Student: A phenylalanine, the only one in the target, sits on a helix at the binding site. The target is a DUF6746 family protein from Halomonas, possibly just one domain of it, and the binder is a 78-residue minibinder.

Target: MEQAVTHFTETNRQLAELLAQDELSNADLGTIHELTYTLENALAKIDEELDTMAVDLEEVHLGSETLEQERVRTHGAAYLEAAQTLAE

Starting design: SLRVVNPLRLTVTQLALKLTIFQNLRDRARRAGDTVNAAAAQAIVSDLETKLAFYREELREAQEEDRRARAASGDSNQ

Predicted complex (target, then binder):
């Protein structure tokens, strides 16, 4: 998670530097094309980890409704572990 | 029905978590004077807010339809 956020923010800075130029060469356009893949991959990794967190949170919700202690404990621990990596 | 409600609940939860993360990223970028990433995160926040509002309304409608279907059957509470 933190690595993917760092790739996203650093790559956005690189993109902004290129777009600040008065003109873009064909090589610059090629670099921008590569930066879009880097951004897409970073966003996809963030989405994947958040989708897993959402599933774990839904399991906590369902387990709490049905009074299933182990379901709540297992998925709650997984959710909190993932949430700690986002706080950084 | 629950088949429509359960996927919508998951989608709403996914969008709410994504919104929280990018709001936090935006706010940290603003405090650091990182205007590039503040603007990038805000664009994502605006898109997520629109999607979240849409799917929250879809969920509300699906929950209402499920309640009406259960009421029409008359015996769903047994």
């Amino acid at each position: 998670m933190e690595q993917a956020v760092t790739h996203f923010t650093e790559t956005n800075r690189q993109l902004a530097e290129l777009l600040a130029q008065d003109e873009l060469s064909n090589a610059d356009l090629g670099t921008i094309h590569e930066l879009t893949y880097t951004l897409e991959n970073a966003l996809a990794k963030i989405d994947e980890e958040l989708d897993t967190m959402a599933v774990d949170l839904e399991e906590v919700h369902l387990g709490s409704e049905t009074l299933e202690q182990e379901r709540v404990r297992t998925h709650g621990a997984a959710y909190l572990e993932a949430a700690q990596t986002l706080a950084e | 029905s629950l088949r429509v409600v359960n996927p919508l609940r998951l989608t709403v939860t996914q969008l709410a978590l994504k919104l929280t993360i990018f709001q936090n990223l935006r706010d940290r970028a603003r405090r650091a004077g990182d205007t590039v990433n503040a603007a990038a995160a805000q664009a994502i926040v605006s898109d997520l807010e629109t999607k979240l509002a849409f799917y929250r309304e879809e969920l509300r409608e699906a929950q209402e339809e499920d309640r009406r279907a259960r009421a029409a059957s008359g015996d769903s509470n047994q």

What surrounds that phenylalanine, F8?

Tutor: A largely helical surface, with hydrophobic residues such as L43, I46 and L50, acidic D47, D51 and E58, and polar T9, N12 and R13. The binder meets it with two helices and the loop between them. All the structures and outcomes here come from prediction, with nothing measured in a lab. Each round edits the binder and is compared with the baseline, the best design so far.

Student: What happens with L10V+N37Y?

Tutor: L10, on the binder's first helix, rests against the target's A54 and V55. N37, on the second, hydrogen-bonds to the target's N12 and the backbone of T9. The pair scores far below the starting design, and no reliable complex emerges. A shorter side chain at 10 or a bulky ring at 37 could be responsible.

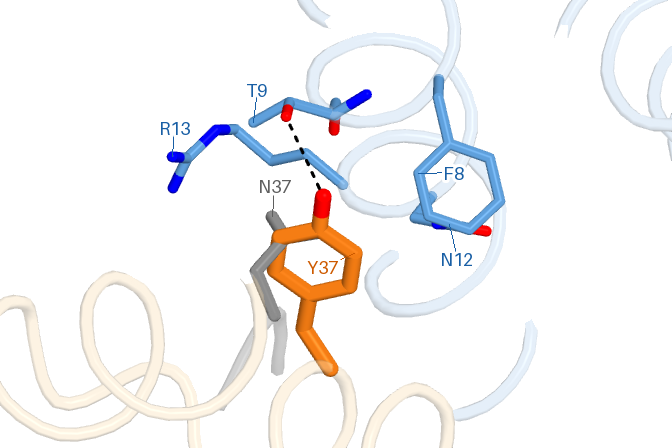
N37Y beside the target's F8, T9, N12 and R13, with the old side chain gray, the new one orange and target residues blue. Each close-up shows one of several predicted models, with close polar atoms joined by dashes; only those that persist from model to model count as bonds in the text.

Student: And L10F+F22W?

Tutor: L10 again starts against A54 and V55, while F22, on the same binder helix, lies on the target's L43 and I46. This design outperforms the start in silico and becomes the baseline. Both new rings keep those partners, with F10 also reaching the target's E58 and W22 reaching F8. The binder's Q14 gains a hydrogen bond to D51 and its R28 a salt bridge to E2, though T13 and L25 lose some packing. Larger rings probably cover more surface, but neither edit can be credited alone.

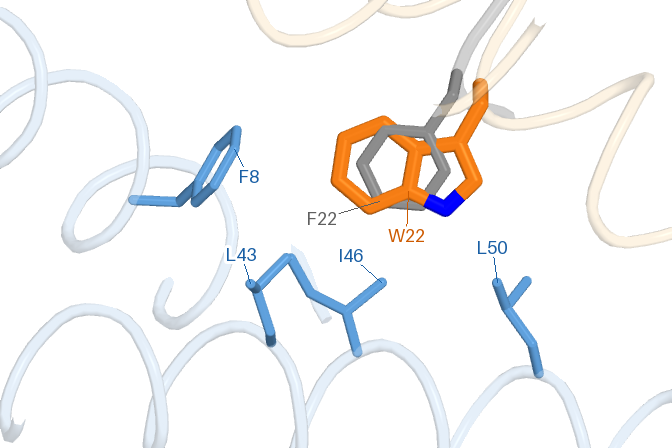
F22W with the target's F8, L43, I46 and L50.

Student: How does R28H+A40Y do?

Tutor: R28 has that salt bridge to the target's E2, and A40, on the second helix, only grazes F8 and N12. The combination underperforms badly in silico, leaving the binder's placement uncertain. Tyrosine may be too large for the space, and histidine gives up a dependable positive charge.

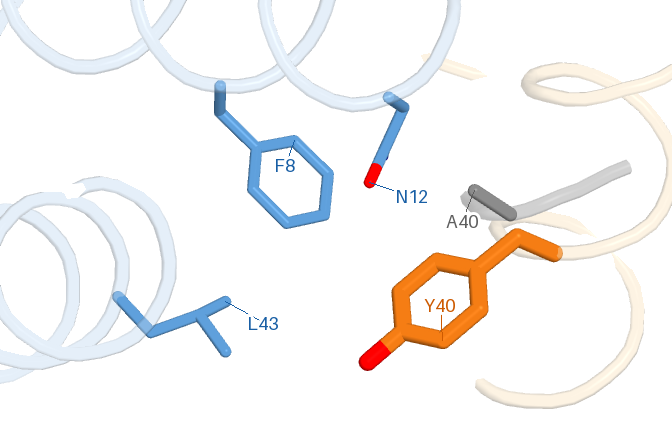
A40Y near the target's F8, N12 and L43.

Student: What about L17F?

Tutor: L17, midway along the first helix, contacts the target's M53 and A54. Phenylalanine scores below the baseline. It keeps M53 but trades A54 for L50, and the binder's R9 leaves H61. Leucine's branched shape seems to fit here better than a flat ring.

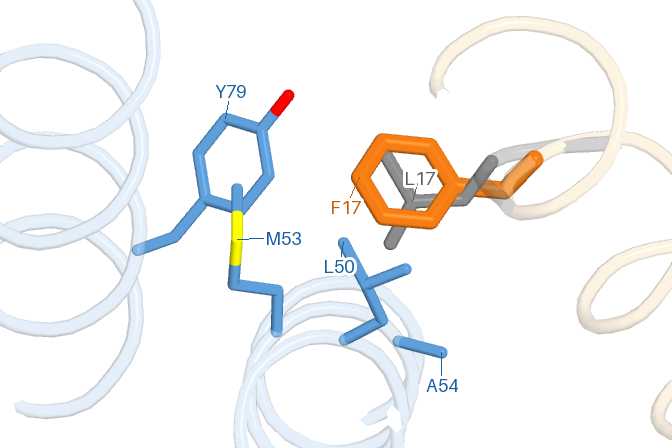
L17F among the target's L50, M53, A54 and Y79.

Student: What does K18M do?

Tutor: K18 leans on the target's L50 and forms a salt bridge with D51. The edit underperforms in silico. Methionine preserves the L50 contact but cannot pair with an acid, so the missing charge is the likely cost.

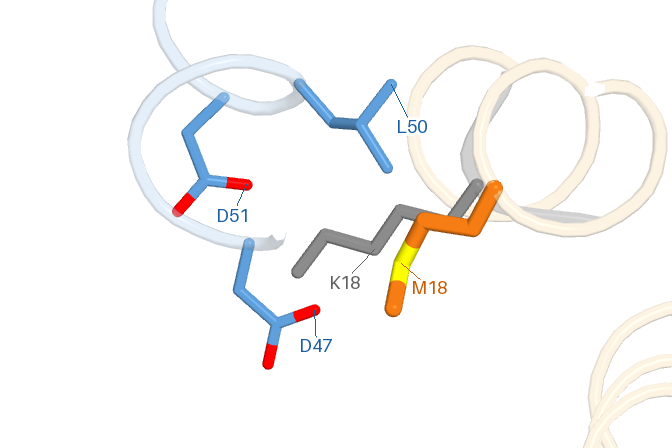
K18M facing the target's D47, L50 and D51.

Student: And F10I?

Tutor: F10 covers the target's A54, V55 and E58. With isoleucine, the design scores below the baseline. I10 merely brushes E58, while the binder's R9 loses H61 and Q14 loses its hydrogen bond to D51. The shorter side chain apparently cannot span this patch.

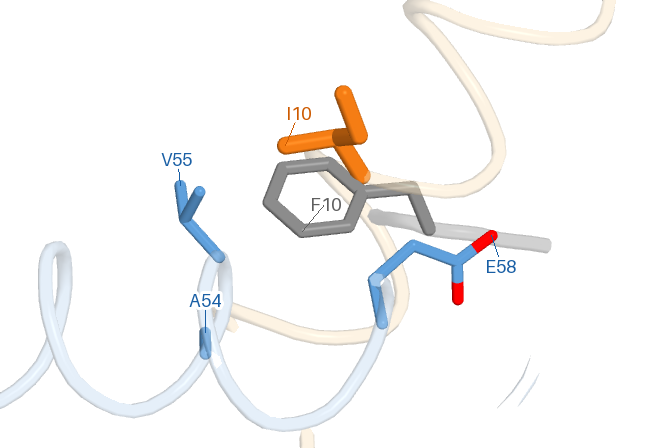
F10I by the target's A54, V55 and E58.

Student: What comes of N37E?

Tutor: N37 sits against the target's T9, hydrogen-bonding to its backbone and to N12. Glutamate underperforms by a wide margin in silico. It touches F8, T9 and N12 and hydrogen-bonds to T9, but the original bonding pattern is gone, as are the binder's R28 bridge to E2 and V36 contact with N12. Asparagine can both donate and accept hydrogen bonds, whereas a carboxylate only accepts, which may explain the drop.

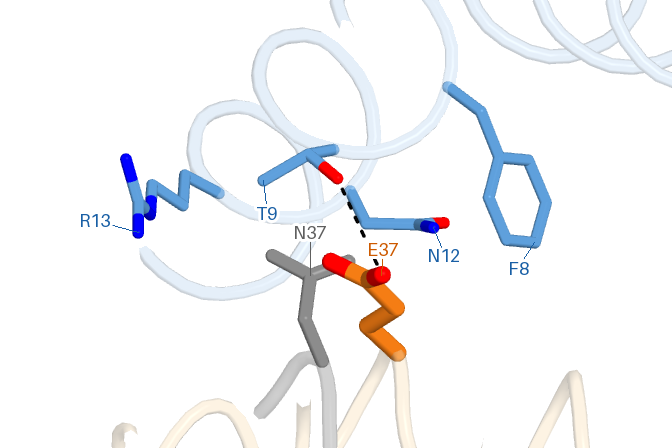
N37E with the target's F8, T9, N12 and R13.

Student: How about N6D?

Tutor: N6, on the first helix, has no lasting contact with the target. The result is about level with the baseline, so the edit is not kept. Aspartate finds no partner either, which fits a position outside the interface.

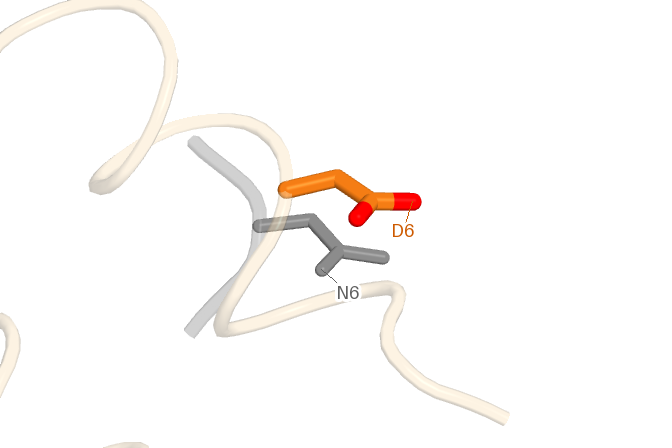
N6D, with no target residue close enough to be drawn.

Student: Where does L17R+R28L land?

Tutor: L17 lies on the target's M53 and A54, and R28 pairs with E2. The design scores well below the baseline. R17 contacts A54 and L57 and bridges to E58, while L28 has no steady partner. The binder's R9 loses both E58 and H61, and F10 loses A54. The new arginine may compete with R9 for the same acid, although the edit at 28 could also contribute.

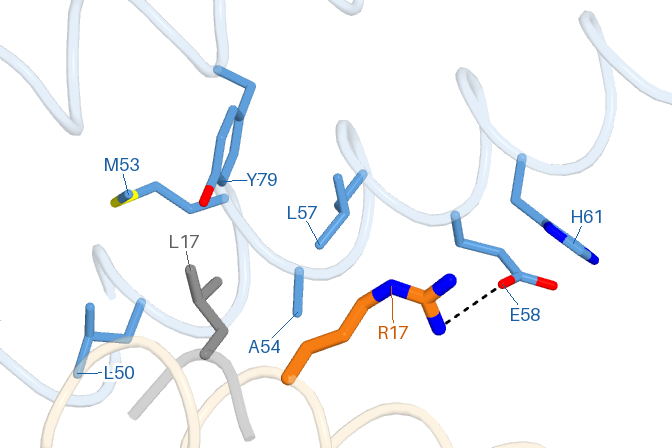
L17R amid the target's M53, A54, L57, E58 and their neighbors.

Student: And L17Y+I44E?

Tutor: L17 has the same partners, and I44, on the second helix, lightly touches the target's F8 and L43. In silico, this pair underperforms heavily. Y17 contacts M53 and Y79, and E44 lies against L43. Again the binder's R9 loses E58 and H61, and F10 loses A54. The ring may displace the first helix, and an acid beside hydrophobic residues is probably unfavorable too.

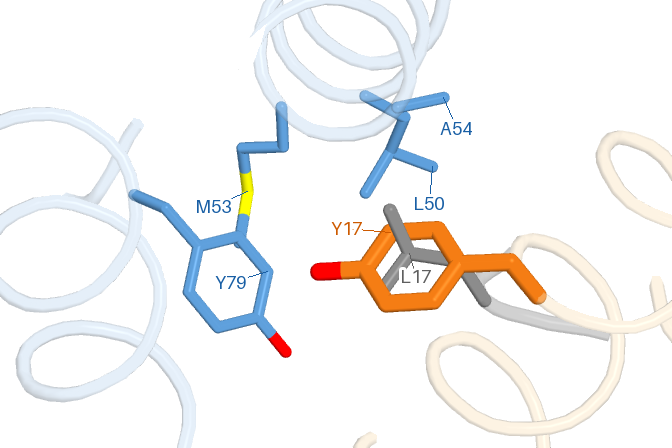
L17Y among the target's L50, M53, A54 and Y79.

Student: What about D34Q+A40V?

Tutor: D34, in the binder's loop, forms a salt bridge with the target's R13, and A40 skims F8 and N12. Together the edits score far below the baseline. Q34 only just reaches T9, and although V40 settles against F8, the binder's V36 loses N12. The broken bridge is a plausible cause, but valine's extra bulk may share the blame.

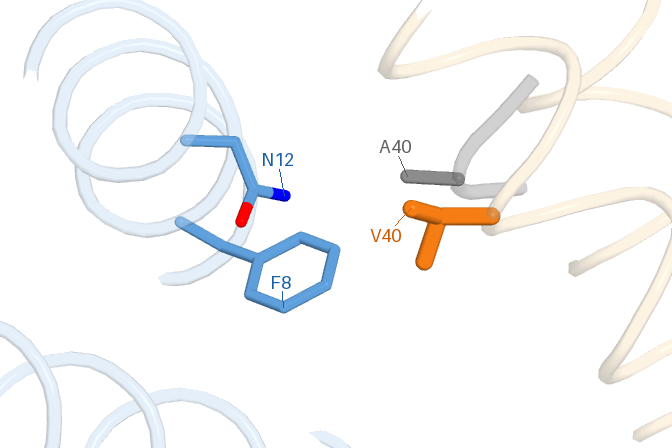
A40V next to the target's F8 and N12.

Student: And D34N alone?

Tutor: It replaces the partner of the target's R13 with a neutral residue of almost the same shape. The design underperforms sharply in silico, with no trustworthy bound arrangement. Since little changes besides charge, the salt bridge appears important.

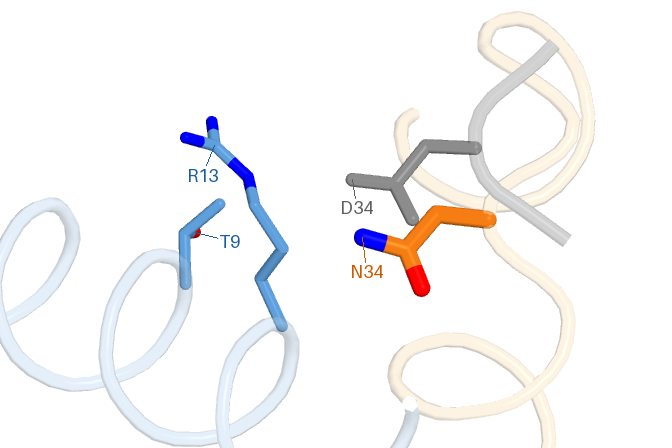
D34N near the target's T9 and R13.

Student: How does N37D fare?

Tutor: The asparagine again starts with its hydrogen bonds to the target's T9 backbone and N12. Aspartate scores far below the baseline, and the prediction cannot place the binder with confidence. The size is nearly unchanged, which points to the lost amide donor or the added charge.

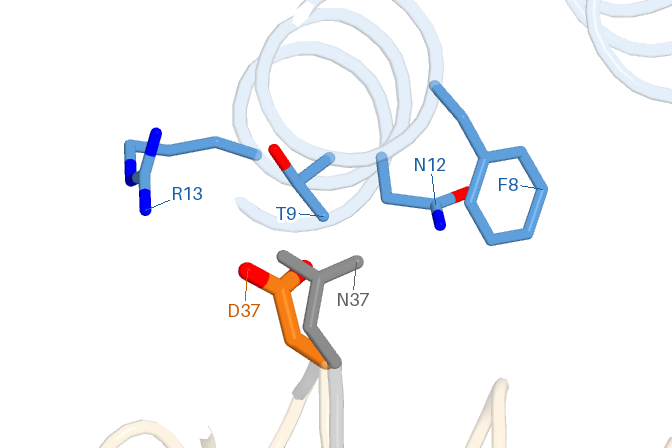
N37D beside the target's F8, T9, N12 and R13.

Student: What happens with I21F?

Tutor: I21, on the first helix, touches the target's L50 and L86. Phenylalanine scores above the baseline and is carried forward with F10 and W22. Its ring keeps both leucines and adds M1, V5 and I46, probably filling a hydrophobic hollow that isoleucine leaves partly empty. The gain comes even though the binder's R28 loses its bridge to E2.

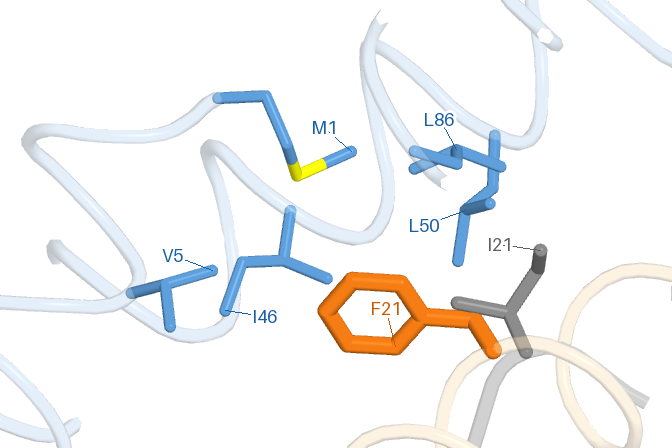
I21F surrounded by the target's M1, V5, I46, L50 and L86.

Student: What does N37E do on this baseline?

Tutor: N37 still bonds to the target's T9 backbone and N12. The edit underperforms in silico, though by less than before. E37 touches F8 and T9 and hydrogen-bonds to T9, but has no bond to N12. The ring at 21 may cushion the loss without making up for it.

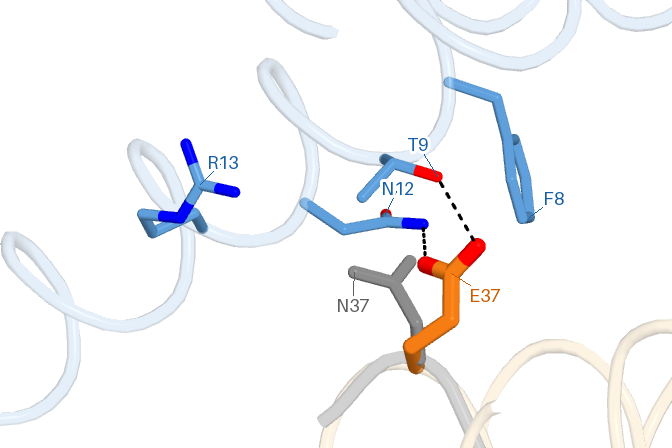
N37E against the target's F8, T9, N12 and R13.

Student: And K18R+L25F?

Tutor: K18 now bridges to both D47 and D51 on the target while touching L50, and L25, further along the helix, contacts V5. The pair scores about the same as the baseline, which stays. R18 maintains the bridges and the L50 contact, and F25 adds F8. Both look tolerated, although opposite effects could be canceling.

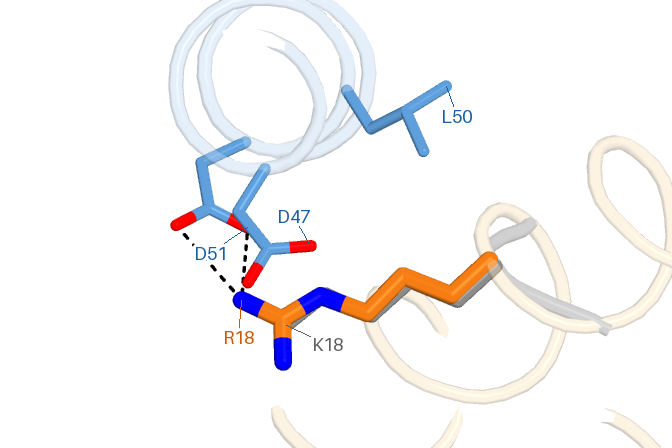
K18R with the target's D47, L50 and D51.

Student: What about K18L+V36A?

Tutor: K18 holds those same salt bridges, and V36, on the second helix, rests on the target's N12 and A16. The result is far below the baseline's score. The binder shifts position, L18 retains only L50, and A36 scarcely reaches A16. Removing a charge pairing on one helix and packing on the other likely loosens both, but their shares are unknown.

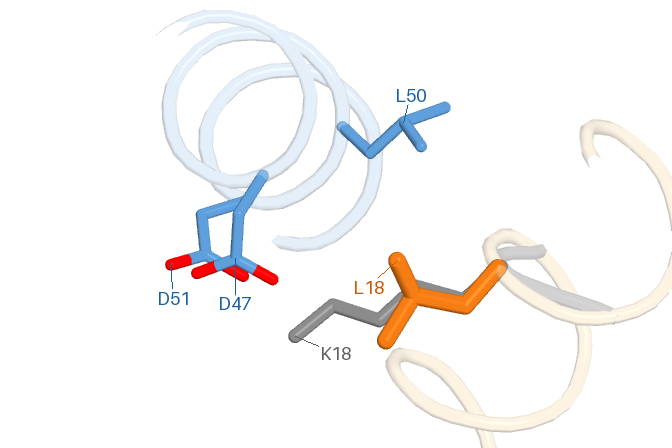
K18L opposite the target's D47, L50 and D51.

Student: How does D34K do?

Tutor: D34 is still paired with the target's R13. Lysine underperforms in silico. It makes no stable contact, and the binder's N37 loses its hydrogen bond to the T9 backbone. This again suggests that the loop needs its acid. The contacts don't explain why reversing the charge costs less than D34N does, though the baselines differ.

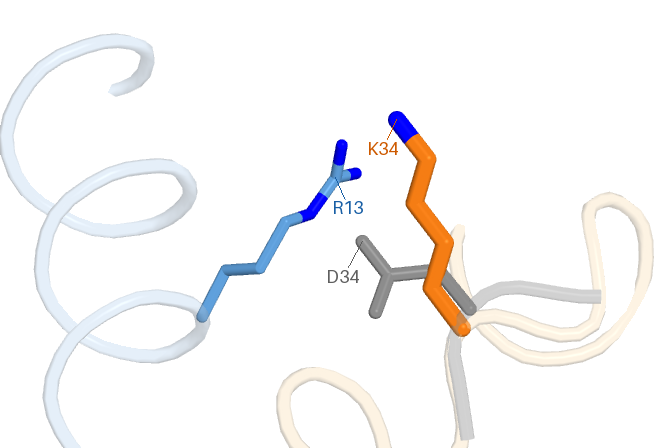
D34K near the target's R13.

Student: And Q14K+V45A?

Tutor: Q14, on the first helix, hydrogen-bonds to the target's D51 and touches A54, while V45, on the second, has no regular partner. The design roughly ties with the baseline and is not adopted. K14 keeps A54 without the hydrogen bond, and A45 stays out of contact, so that bond seems dispensable.

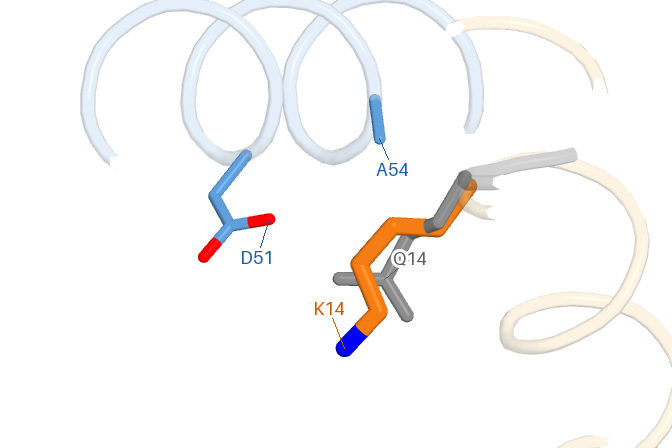
Q14K by the target's D51 and A54.

Student: Which design is best overall?

Tutor: The one carrying L10F+I21F+F22W. It scores far above the start, and its predicted interface is confident.

Final design: SLRVVNPLRFTVTQLALKLTFWQNLRDRARRAGDTVNAAAAQAIVSDLETKLAFYREELREAQEEDRRARAASGDSNQ

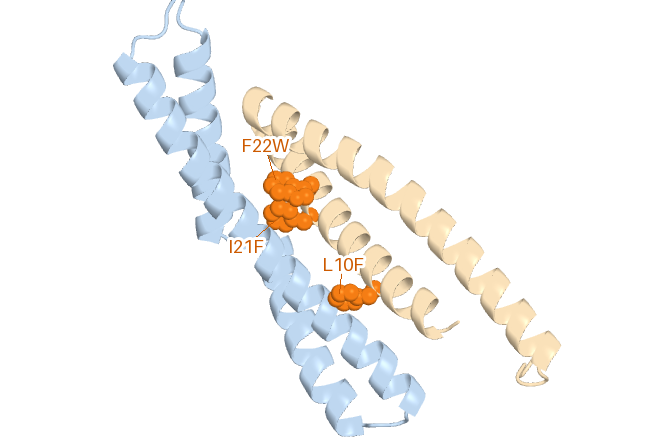
The whole final complex, with the target pale blue, the binder pale orange and the side chains that differ from the start as orange spheres.

Student: So what does this target want from a binder?

Tutor: The predictions favor aromatic bulk at selected places on the binder's first helix. The clearest case is F21, among the target's M1, V5, I46, L50 and L86. W22 against F8, L43 and I46 and F10 over A54, V55 and E58 help as a pair, and F10 does better than isoleucine. Binder position 17 favors leucine against M53 and A54, as every design with a ring or arginine there does worse.

Around that core, the predictions favor matched polar groups: a positive residue at binder position 18 for the target's D47 and D51, aspartate at 34 for R13, and asparagine at 37 for the T9 backbone and N12. The binder's R9 pairs with E58 and its V36 covers N12 and A16, though neither is tested alone. Positions 6, 14, 25 and 45 appear more forgiving.

The changes to avoid, on these predictions, are removing the charge at 18 or 34 and putting an acid at 37, even when the shape hardly changes. Enlarging A40 also looks risky, though that evidence comes only from paired edits.